The target was a CoA-binding protein from Myxococcia, possibly a single domain of the full protein. Its site spanned a helix bearing phenylalanine and isoleucine, neighbouring loops with prolines, valines and charged residues, and a short helix near the end of the chain. The binder was a three-helix miniprotein of 70 residues. All structures and outcomes here came from computation, and no affinity was measured.

Target sequence: MGLAVAPETAETSRVELPSHVADLLGRTRRQGTIVAVLGASNDRSKFGNIIVRDLVRKGFSVRPINPHASEVCGLPCHPTLAAAGRIHIADFVVPPEVSRRIVSDLKGSEADVLWFQPGSFDAEVVALARTKVPLVVAGPCIMVEAE

Starting binder: MSFEERFKEFVEYFRNYYESAKRKGGSEELLNLLKNMLRMLDKGYKFMSKLPPETRDKVLEAFLKDLMFP

Backbone model:
Amino acid sequence: MGLAVAPETAETSRVELPSHVADLLGRTRRQGTIVAVLGASNDRSKFGNIIVRDLVRKGFSVRPINPHASEVCGLPCHPTLAAAGRIHIADFVVPPEVSRRIVSDLKGSEADVLWFQPGSFDAEVVALARTKVPLVVAGPCIMVEAE
Amino acid sequence: MSFEERFKEFVEYFRNYYESAKRKGGSEELLNLLKNMLRMLDKGYKFMSKLPPETRDKVLEAFLKDLMFP
């Protein structure tokens, strides 16, 4: 069993997230919310850099994931999601084929939520993710949702 | 859905975030990063929309992948 969110975005539209996901993003909970950013980068022109910096500024406990870096934005960087320990939200900022490979290897205990940024998923990835965890978010940008 | 449509949805998500952050007085560093990203996306899209339709989606996909991911 799994949940997928297909939120609408626009200045006049509302985005609905599962209540547990909304809780994890709540301003009073952020210190205890651990977000892994898969595709994190020290290249300041990349979304993986911007997202790490934004989430840190907003008070989340961020764990960058990138097999080619030991440090991202001054934080220890882990080579895989599994190496990063227990995570609340795994935020995917990688191409869909990379997302698929990572998701196919998941046991389902690594994170509470699999969150795919725009450009990081297709229908196959989402379907596979639903077999791994109950909470899947695909489409919305986590920076937008975590005001 | 075409890749072009997905690309436009992606740009719109970040445009909304940038405008919201700007209205709320977000840090100059964050605003500059988002503005830069949006400028690059816009320039890339404008250039590639002049390409033949049969190659456009592939080139846009490669551009987005190179821009967004390490």
């Amino acid at each position: 069993m799994g949940l997928a969110v297909a939120p609408e975005t626009a200045e006049t539209s509302r985005v609905e997230l599962p209540s547990h996901v909304a809780d994890l993003l709540g301003r009073t909970r952020r210190q205890g919310t651990i977000v892994a950013v898969l595709g994190a980068s020290n290249d300041r022109s990349k979304f993986g850099n911007i997202i790490v910096r934004d989430l840190v500024r907003k008070g989340f406990s961020v764990r960058p994931i990138n097999p080619h870096a030991s440090e991202v934005c001054g934080l220890p960087c882990h080579p895989t999601l599994a190496a990063a320990g227990r995570i609340h939200i795994a935020d995917f900022v990688v191409p869909p084929e990379v997302s698929r490979r990572i998701v196919s290897d998941l046991k389902g205990s690594e994170a509470d939520v699999l969150w795919f940024q725009p450009g990081s998923f297709d229908a196959e990835v989402v379907a596979l993710a639903r077999t791994k965890v109950p909470l899947v978010v695909a489409g919305p940008c986590i920076m937008v949702e975590a005001e | 859905m075409s890749f072009e449509e997905r690309f436009k949805e992606f740009v719109e998500y970040f445009r909304n975030y940038y405008e919201s952050a700007k209205r709320k007085g977000g840090s100059e560093e964050l605003l500059n990063l988002l503005k830069n990203m949006l400028r690059m996306l816009d320039k890339g899209y404008k250039f590639m929309s002049k390409l033949p339709p049969e190659t456009r989606d592939k080139v846009l996909e490669a551009f987005l992948k190179d821009l967004m991911f390490p």

At the start, binder F14 and M37 lay against target F47, L33 against target I50, Y13 against target P118 and Y17 against target V144. Binder E29 and K65 made salt bridges, and the tail rested on target V93, V94 and P95. Each variant was compared with the parent sequence, the best design up to that point, and its swaps were kept only where stated. Swaps always refer to the binder.

The first variant combined F10->Q and Y13->L in helix 1, M37->T in helix 2 and K65->R in helix 3, and predicted binding was unchanged. Although the binder shifted, leucine still met target P118 and arginine preserved the salt bridge to target E97. Threonine only grazed target F47, and position 10 had no stable contact either way.

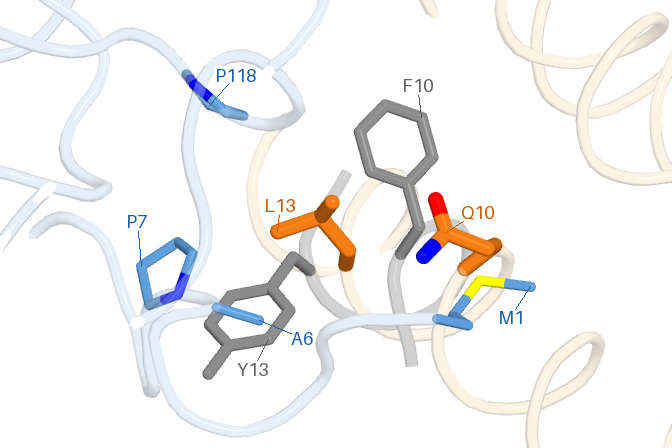
Y13->L and F10->Q near target A6, P7 and P118, with old side chains gray, new ones orange and target residues blue. Only one of the repeated predictions is pictured each time, with dashes for its possible hydrogen bonds; the description keeps to bonds found in a majority of the models.

N16->Y and Y17->N, neighbours in helix 1, greatly improved predicted binding and were carried into a new parent sequence. The binder settled differently. Where N16 had only brushed the target, Y16 covered target A6, P7, V15 and P140 and hydrogen-bonded to the V15 backbone. N17 gave up the tyrosine's contact with target V144 but nestled against P140 and C141, bonding to the backbone of G139 and C141. A short amide is well suited to reaching exposed loop backbone, though this variant could not apportion the gain between the swaps.

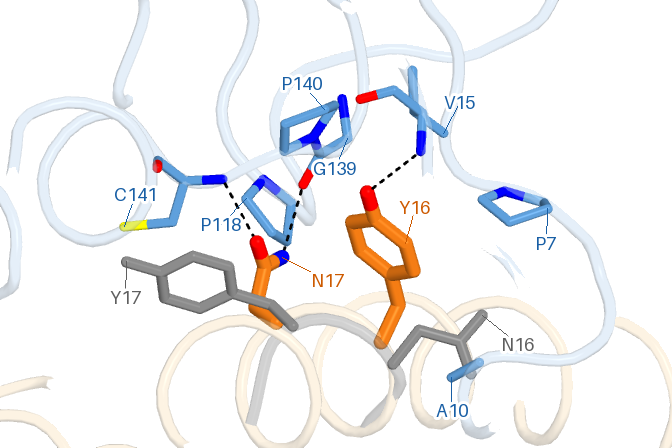
Y17->N and N16->Y beside target P7, V15, G139, P140 and C141.

F14->T with K24->Y, both in helix 1, ranked worse. Threonine lost the phenylalanine's contacts with target F47 and P118, while tyrosine traded a salt bridge to target E145 for contact with target R14. Either the lost nonpolar cover or the lost charge pair could have been responsible.

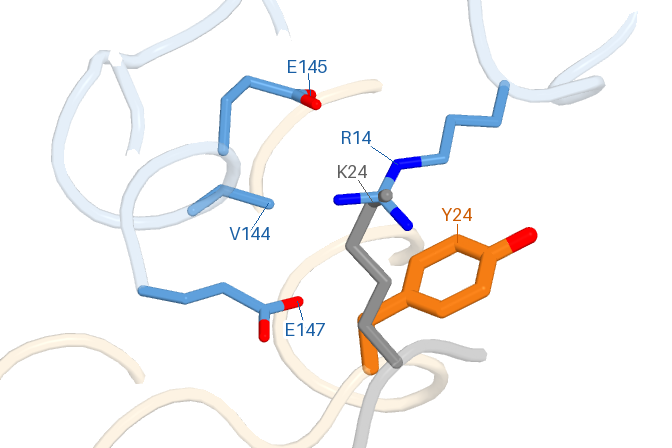
K24->Y among target R14, V144, E145 and E147.

The set F10->Q, L30->I (helix 2), M68->L (helix 3) and P70->G (the tail) was predicted to be neutral. I30 kept target M143 but let go of V144, and L68 kept target F47 while adding G119. Positions 10 and 70 loosened their hold on target G119 and S41 respectively, with no evident net cost.

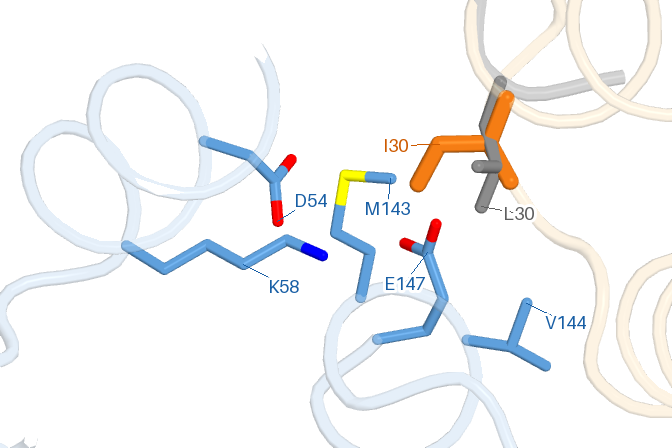
L30->I near target M143 and V144.

Predicted binding also held steady with Y16->F and E19->R in helix 1, L34->H in helix 2 and L67->P in helix 3. Without a hydroxyl, F16 lost the hydrogen bond to target V15 but still lay against V15 and P140, suggesting that the bond was dispensable. The other swapped positions made only glancing contacts before and after.

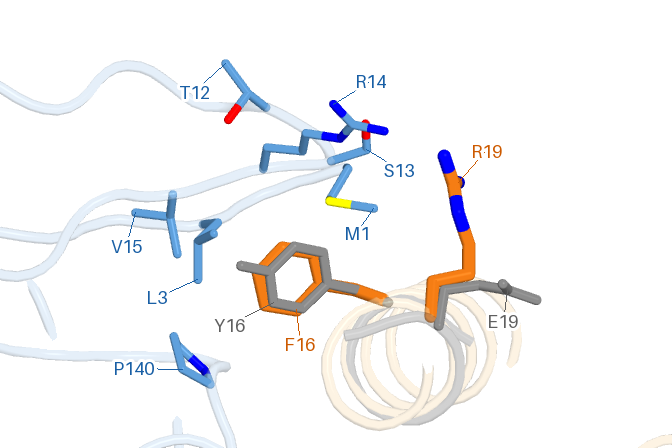
Y16->F and E19->R near target S13, R14, V15 and P140.

N17->S and R23->T, in helix 1, sharply reduced predicted binding. Serine made neither of the asparagine's backbone bonds to target G139 and C141, perhaps because it was too short. Threonine removed the contact with target R14, an ambiguous loss because it had placed like charges together. Position 17 was the likelier cause.

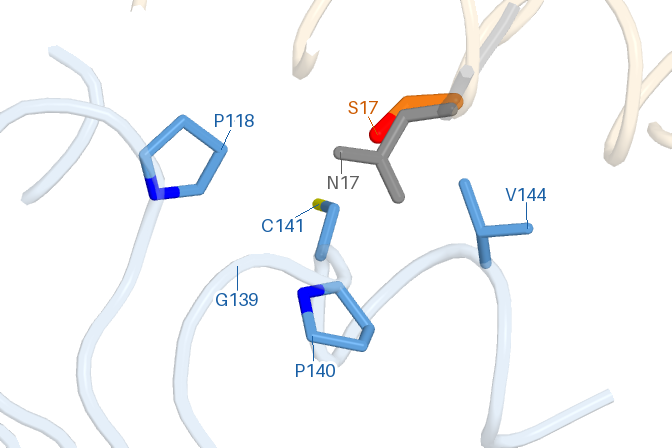
N17->S facing target G139, P140 and C141.

S20->F in helix 1 with L33->E in helix 2 underperformed in silico. F20 reached target R14 and V144, where serine had made little contact, but binder K24 lost its bridge to target E145. E33 paired with target R53 and stayed on I50, yet left F47. A carboxylate beside this nonpolar patch may have cost more than its salt bridge returned.

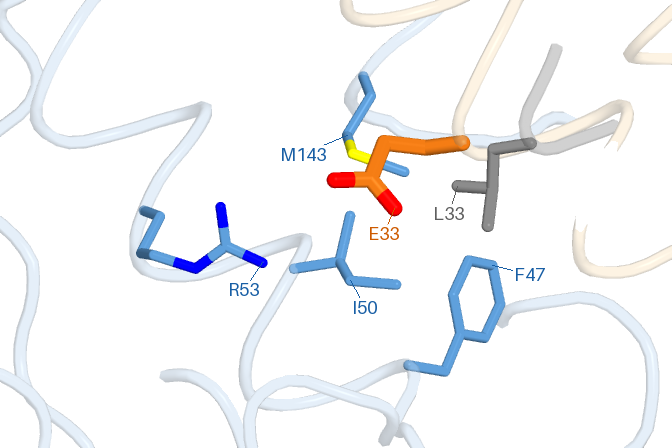
L33->E beside target F47, I50 and R53.

N17->Q, E19->R, D66->Y (helix 3) and F69->V (the tail) together ranked far worse. The complex could not be modelled with confidence, so the new contacts were unknown. In the parent sequence, N17 had bonded to the target's G139 loop, D66 and F69 had made backbone bonds to target K46, and F69 had covered target V93 to P95.

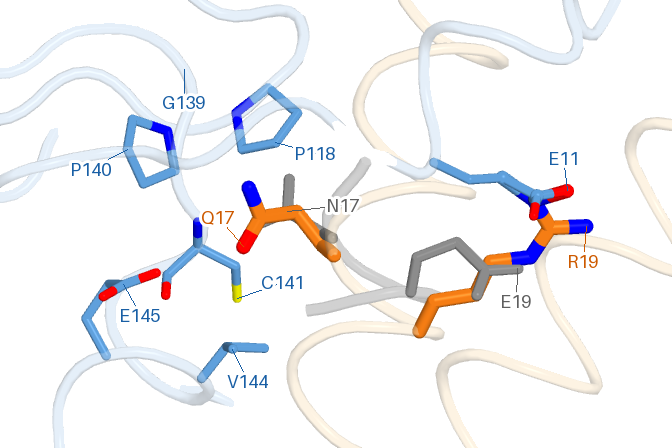
N17->Q and E19->R near target E11, G139 and C141, in an uncertain model.

The combination of E12->A (helix 1), N17->L, D66->N and L67->G was predicted to be strongly deleterious. Again no reliable placement emerged. Positions 12 and 67 had been marginal, and D66 had bonded to target K46. Leucine is close to asparagine in size but its side chain cannot hydrogen-bond, which offered one plausible explanation.

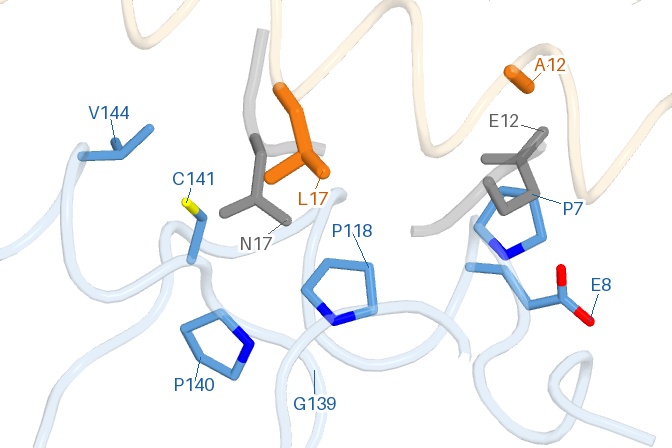
N17->L and E12->A near target E8, G139 and C141, in a low-confidence model.

E29->K in helix 2 with F69->R left predicted binding unchanged. The new side chains sat near like charges, target R53 and K46 respectively. R69 kept the backbone bond to K46 but abandoned target V93 to P95. Binder M68 moved onto V93 and V94, possibly compensating.

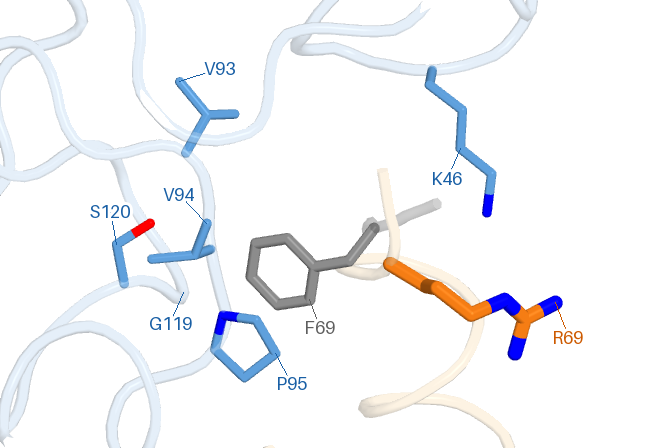
F69->R near target K46, V93, V94 and P95.

With N17->T, S20->K, R23->W and F69->V, predicted binding fell steeply. The binder shifted, and T17 touched target C141 without the backbone bonds. W23 lost target R14, and V69 retained only target P95. A new salt bridge from K20 to target E145 did not make up the difference.

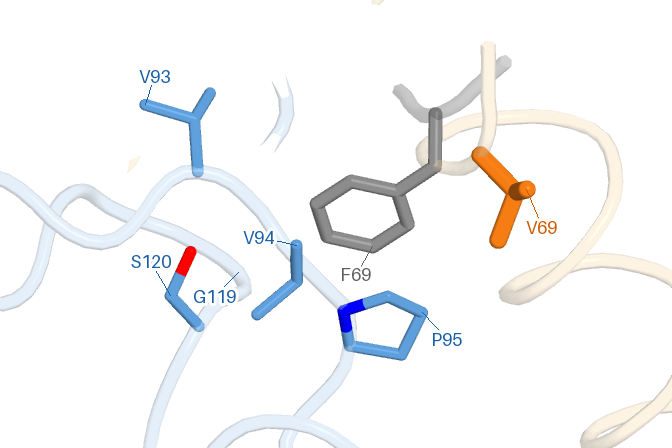
F69->V beside target V93, V94 and P95.

L30->I, L33->A and L34->F in helix 2, together with M68->L, outperformed the parent sequence in silico and replaced it. L34 had merely skimmed target V144, whereas F34 spanned target F47, C141 and V144. A33 kept target F47 but released I50, I30 stayed on target M143, and L68 touched the target only lightly. Binder E29 regained a bridge to target R53. Since the swaps at 30 and 68 had appeared in a neutral variant, the gain plausibly came from a larger ring at 34 beside a smaller residue at 33.

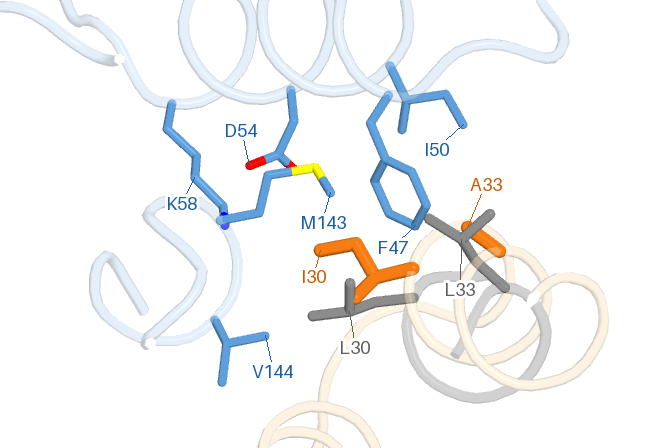
L30->I and L33->A near target F47, I50, M143 and V144.

R15->V and Y16->I, in helix 1, made no appreciable difference to predicted binding. Valine lost contact with target A10, and isoleucine lost the tyrosine's contacts with target P7, A10 and V15. The contacts did not explain this tolerance, but it hinted that N17 had contributed more than Y16 to the earlier gain.

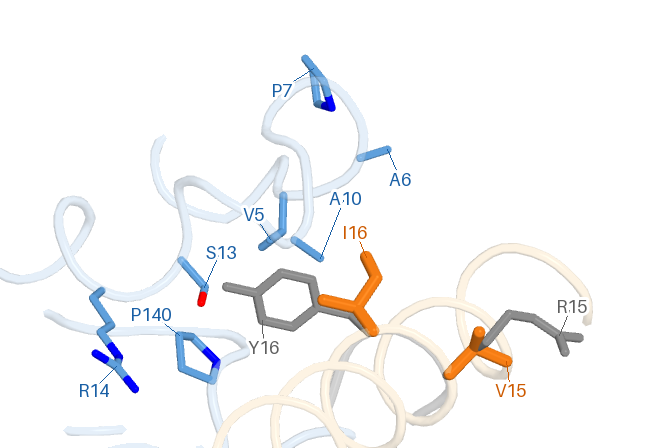
Y16->I and R15->V near target P7, A10 and R14.

E12->S, G26->L (the loop after helix 1), M37->V and P70->G ranked better, and all passed into the parent sequence. L26 reached target V144, which glycine had not, and G70 exchanged proline's packing on target S41 for a backbone hydrogen bond. V37 kept target F47, and S12 stayed peripheral. Binder K24 added a bond to the target V144 backbone and a bridge to E147. Fuller coverage of this end of the target may have helped, though no swap was tested alone.

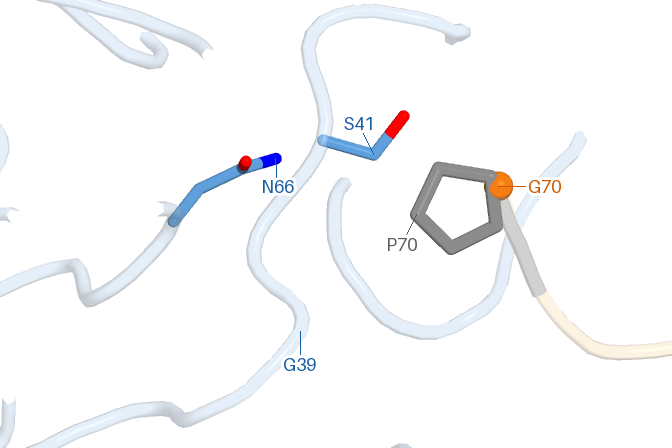
P70->G beside target G39 and S41.

Y13->E and A21->K in helix 1, with F34->N and D66->L, ranked far below the parent sequence. The binder shifted, and N34 only grazed target F47, leaving C141 and V144. E13 kept target F121 and bonded to the G119 backbone, but lost A6 and G139. K21 reached target C141 as binder N17 stopped packing there, while L66 preserved the backbone bond to target K46. Replacing rings with polar groups probably thinned the nonpolar interface.

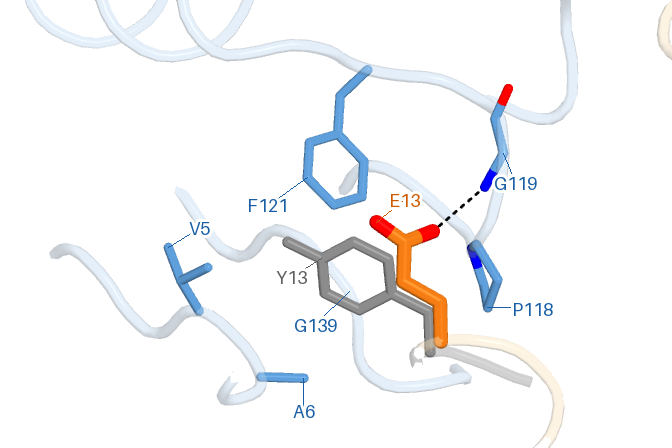
Y13->E among target A6, G119, F121 and G139.

Predicted binding was reduced by F14->I, R23->D, E29->W and I30->E. I14 kept target P118 but, like threonine earlier, lost F47, and D23 lost target R14. W29 traded a salt bridge for packing on target I50, R53 and D54. E30 left target M143 to pair with R57 and K58, which also put it near the like-charged D54. The new charge pairs apparently could not offset the losses.

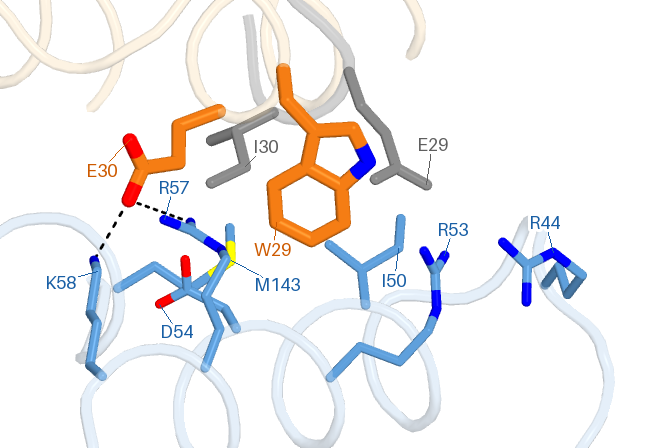
E29->W and I30->E near target I50, R53, D54, R57 and K58.

A21->Y, A33->V, F34->Q and L67->E underperformed by a wide margin in silico. Q34 held target F47 but no longer reached C141 or V144. Y21 met target D54 and M143, V33 moved from target F47 to S45 and I50, and E67 made a backbone bond to target K46. The binder shifted and its Y16 lost target P7, so both the missing ring and the added bulk were suspects.

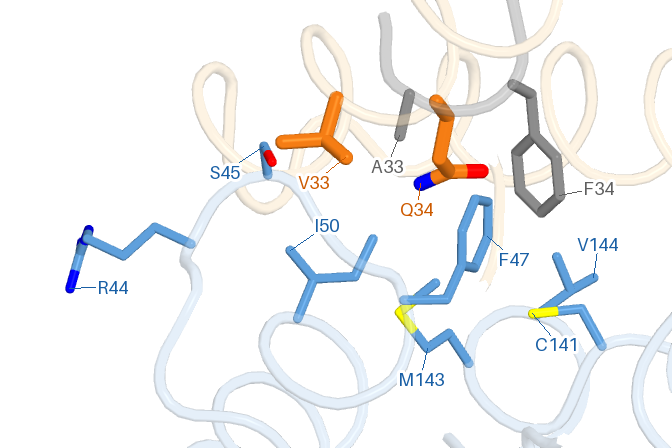
F34->Q and A33->V among target F47, I50, C141 and V144.

N17->R, R23->I, K24->H and A33->L were predicted to be highly deleterious. In a shifted complex, the long arginine still bonded to target G139 but lost C141. H24 gave up the bridges to target E145 and E147, probably because histidine is shorter and mostly uncharged. I23 lost target R14, and L33 spread onto target S45 and I50.

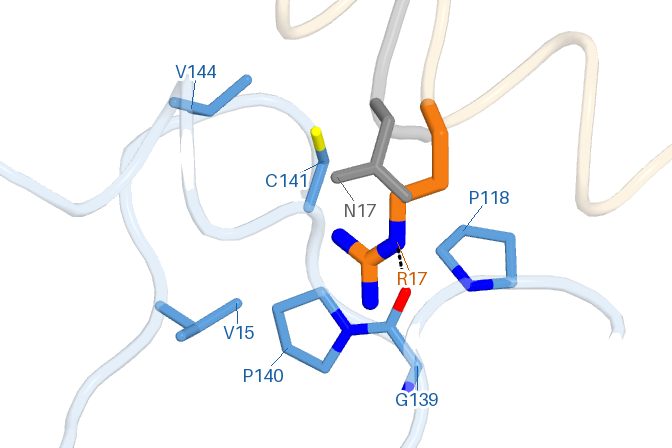
N17->R facing target G139, P140 and C141.

S12->E, Y16->D, N17->F and L68->M greatly reduced predicted binding. F17 packed against target P118 and G139 to C141 but made no backbone bonds, so packing seemed a poor substitute here. D16 exchanged the tyrosine's broad contacts for target T12 alone, and binder K24 lost its bridge to target E145. Position 12 remained peripheral and position 68 stayed on target F47.

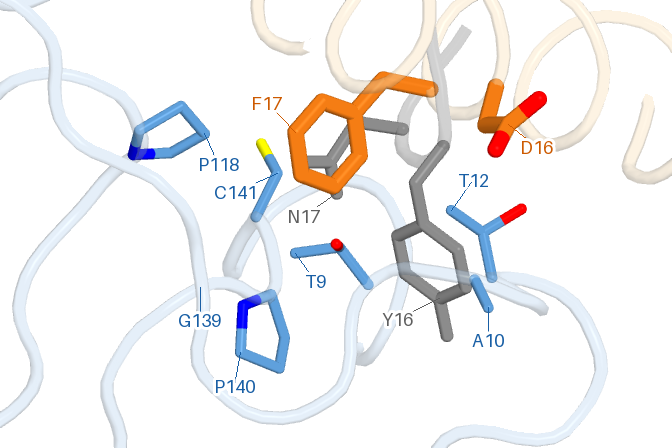
N17->F and Y16->D near target T12, P118, G139, P140 and C141.

The best design overall carried E12->S, N16->Y, Y17->N, G26->L, L30->I, L33->A, L34->F, M37->V, M68->L and P70->G. It ranked far better than the start, and its interface was predicted with confidence.

Best binder: MSFEERFKEFVSYFRYNYESAKRKGLSEEILNAFKNVLRMLDKGYKFMSKLPPETRDKVLEAFLKDLLFG

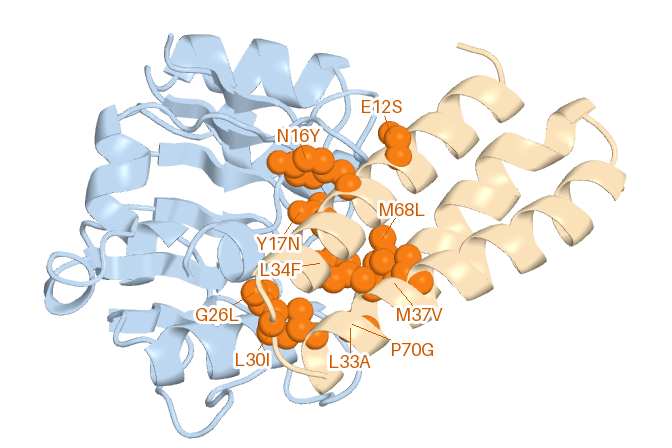
The final complex, with the target pale blue, the binder pale orange and side chains that differ from the start as orange spheres.

The predictions most clearly favored asparagine at binder position 17, bonding to the backbone of target G139 and C141. Every variant that replaced it ranked far worse, although each carried other swaps too. They also favored nonpolar cover around target F47, M143 and V144: phenylalanine at binder positions 14 and 34, a small residue at 33, and aliphatic side chains at 26 and 30. At the edge, they favored lysine at binder position 24, facing target E145 and E147.

Binder positions 16 and 69 made broad contacts yet accepted some very different side chains, and position 10 was similarly forgiving. The changes to avoid, by these predictions, were losing the backbone bonds at 17, shrinking the rings at 14 and 34, and giving up nonpolar contacts at 30 or 33 for salt bridges.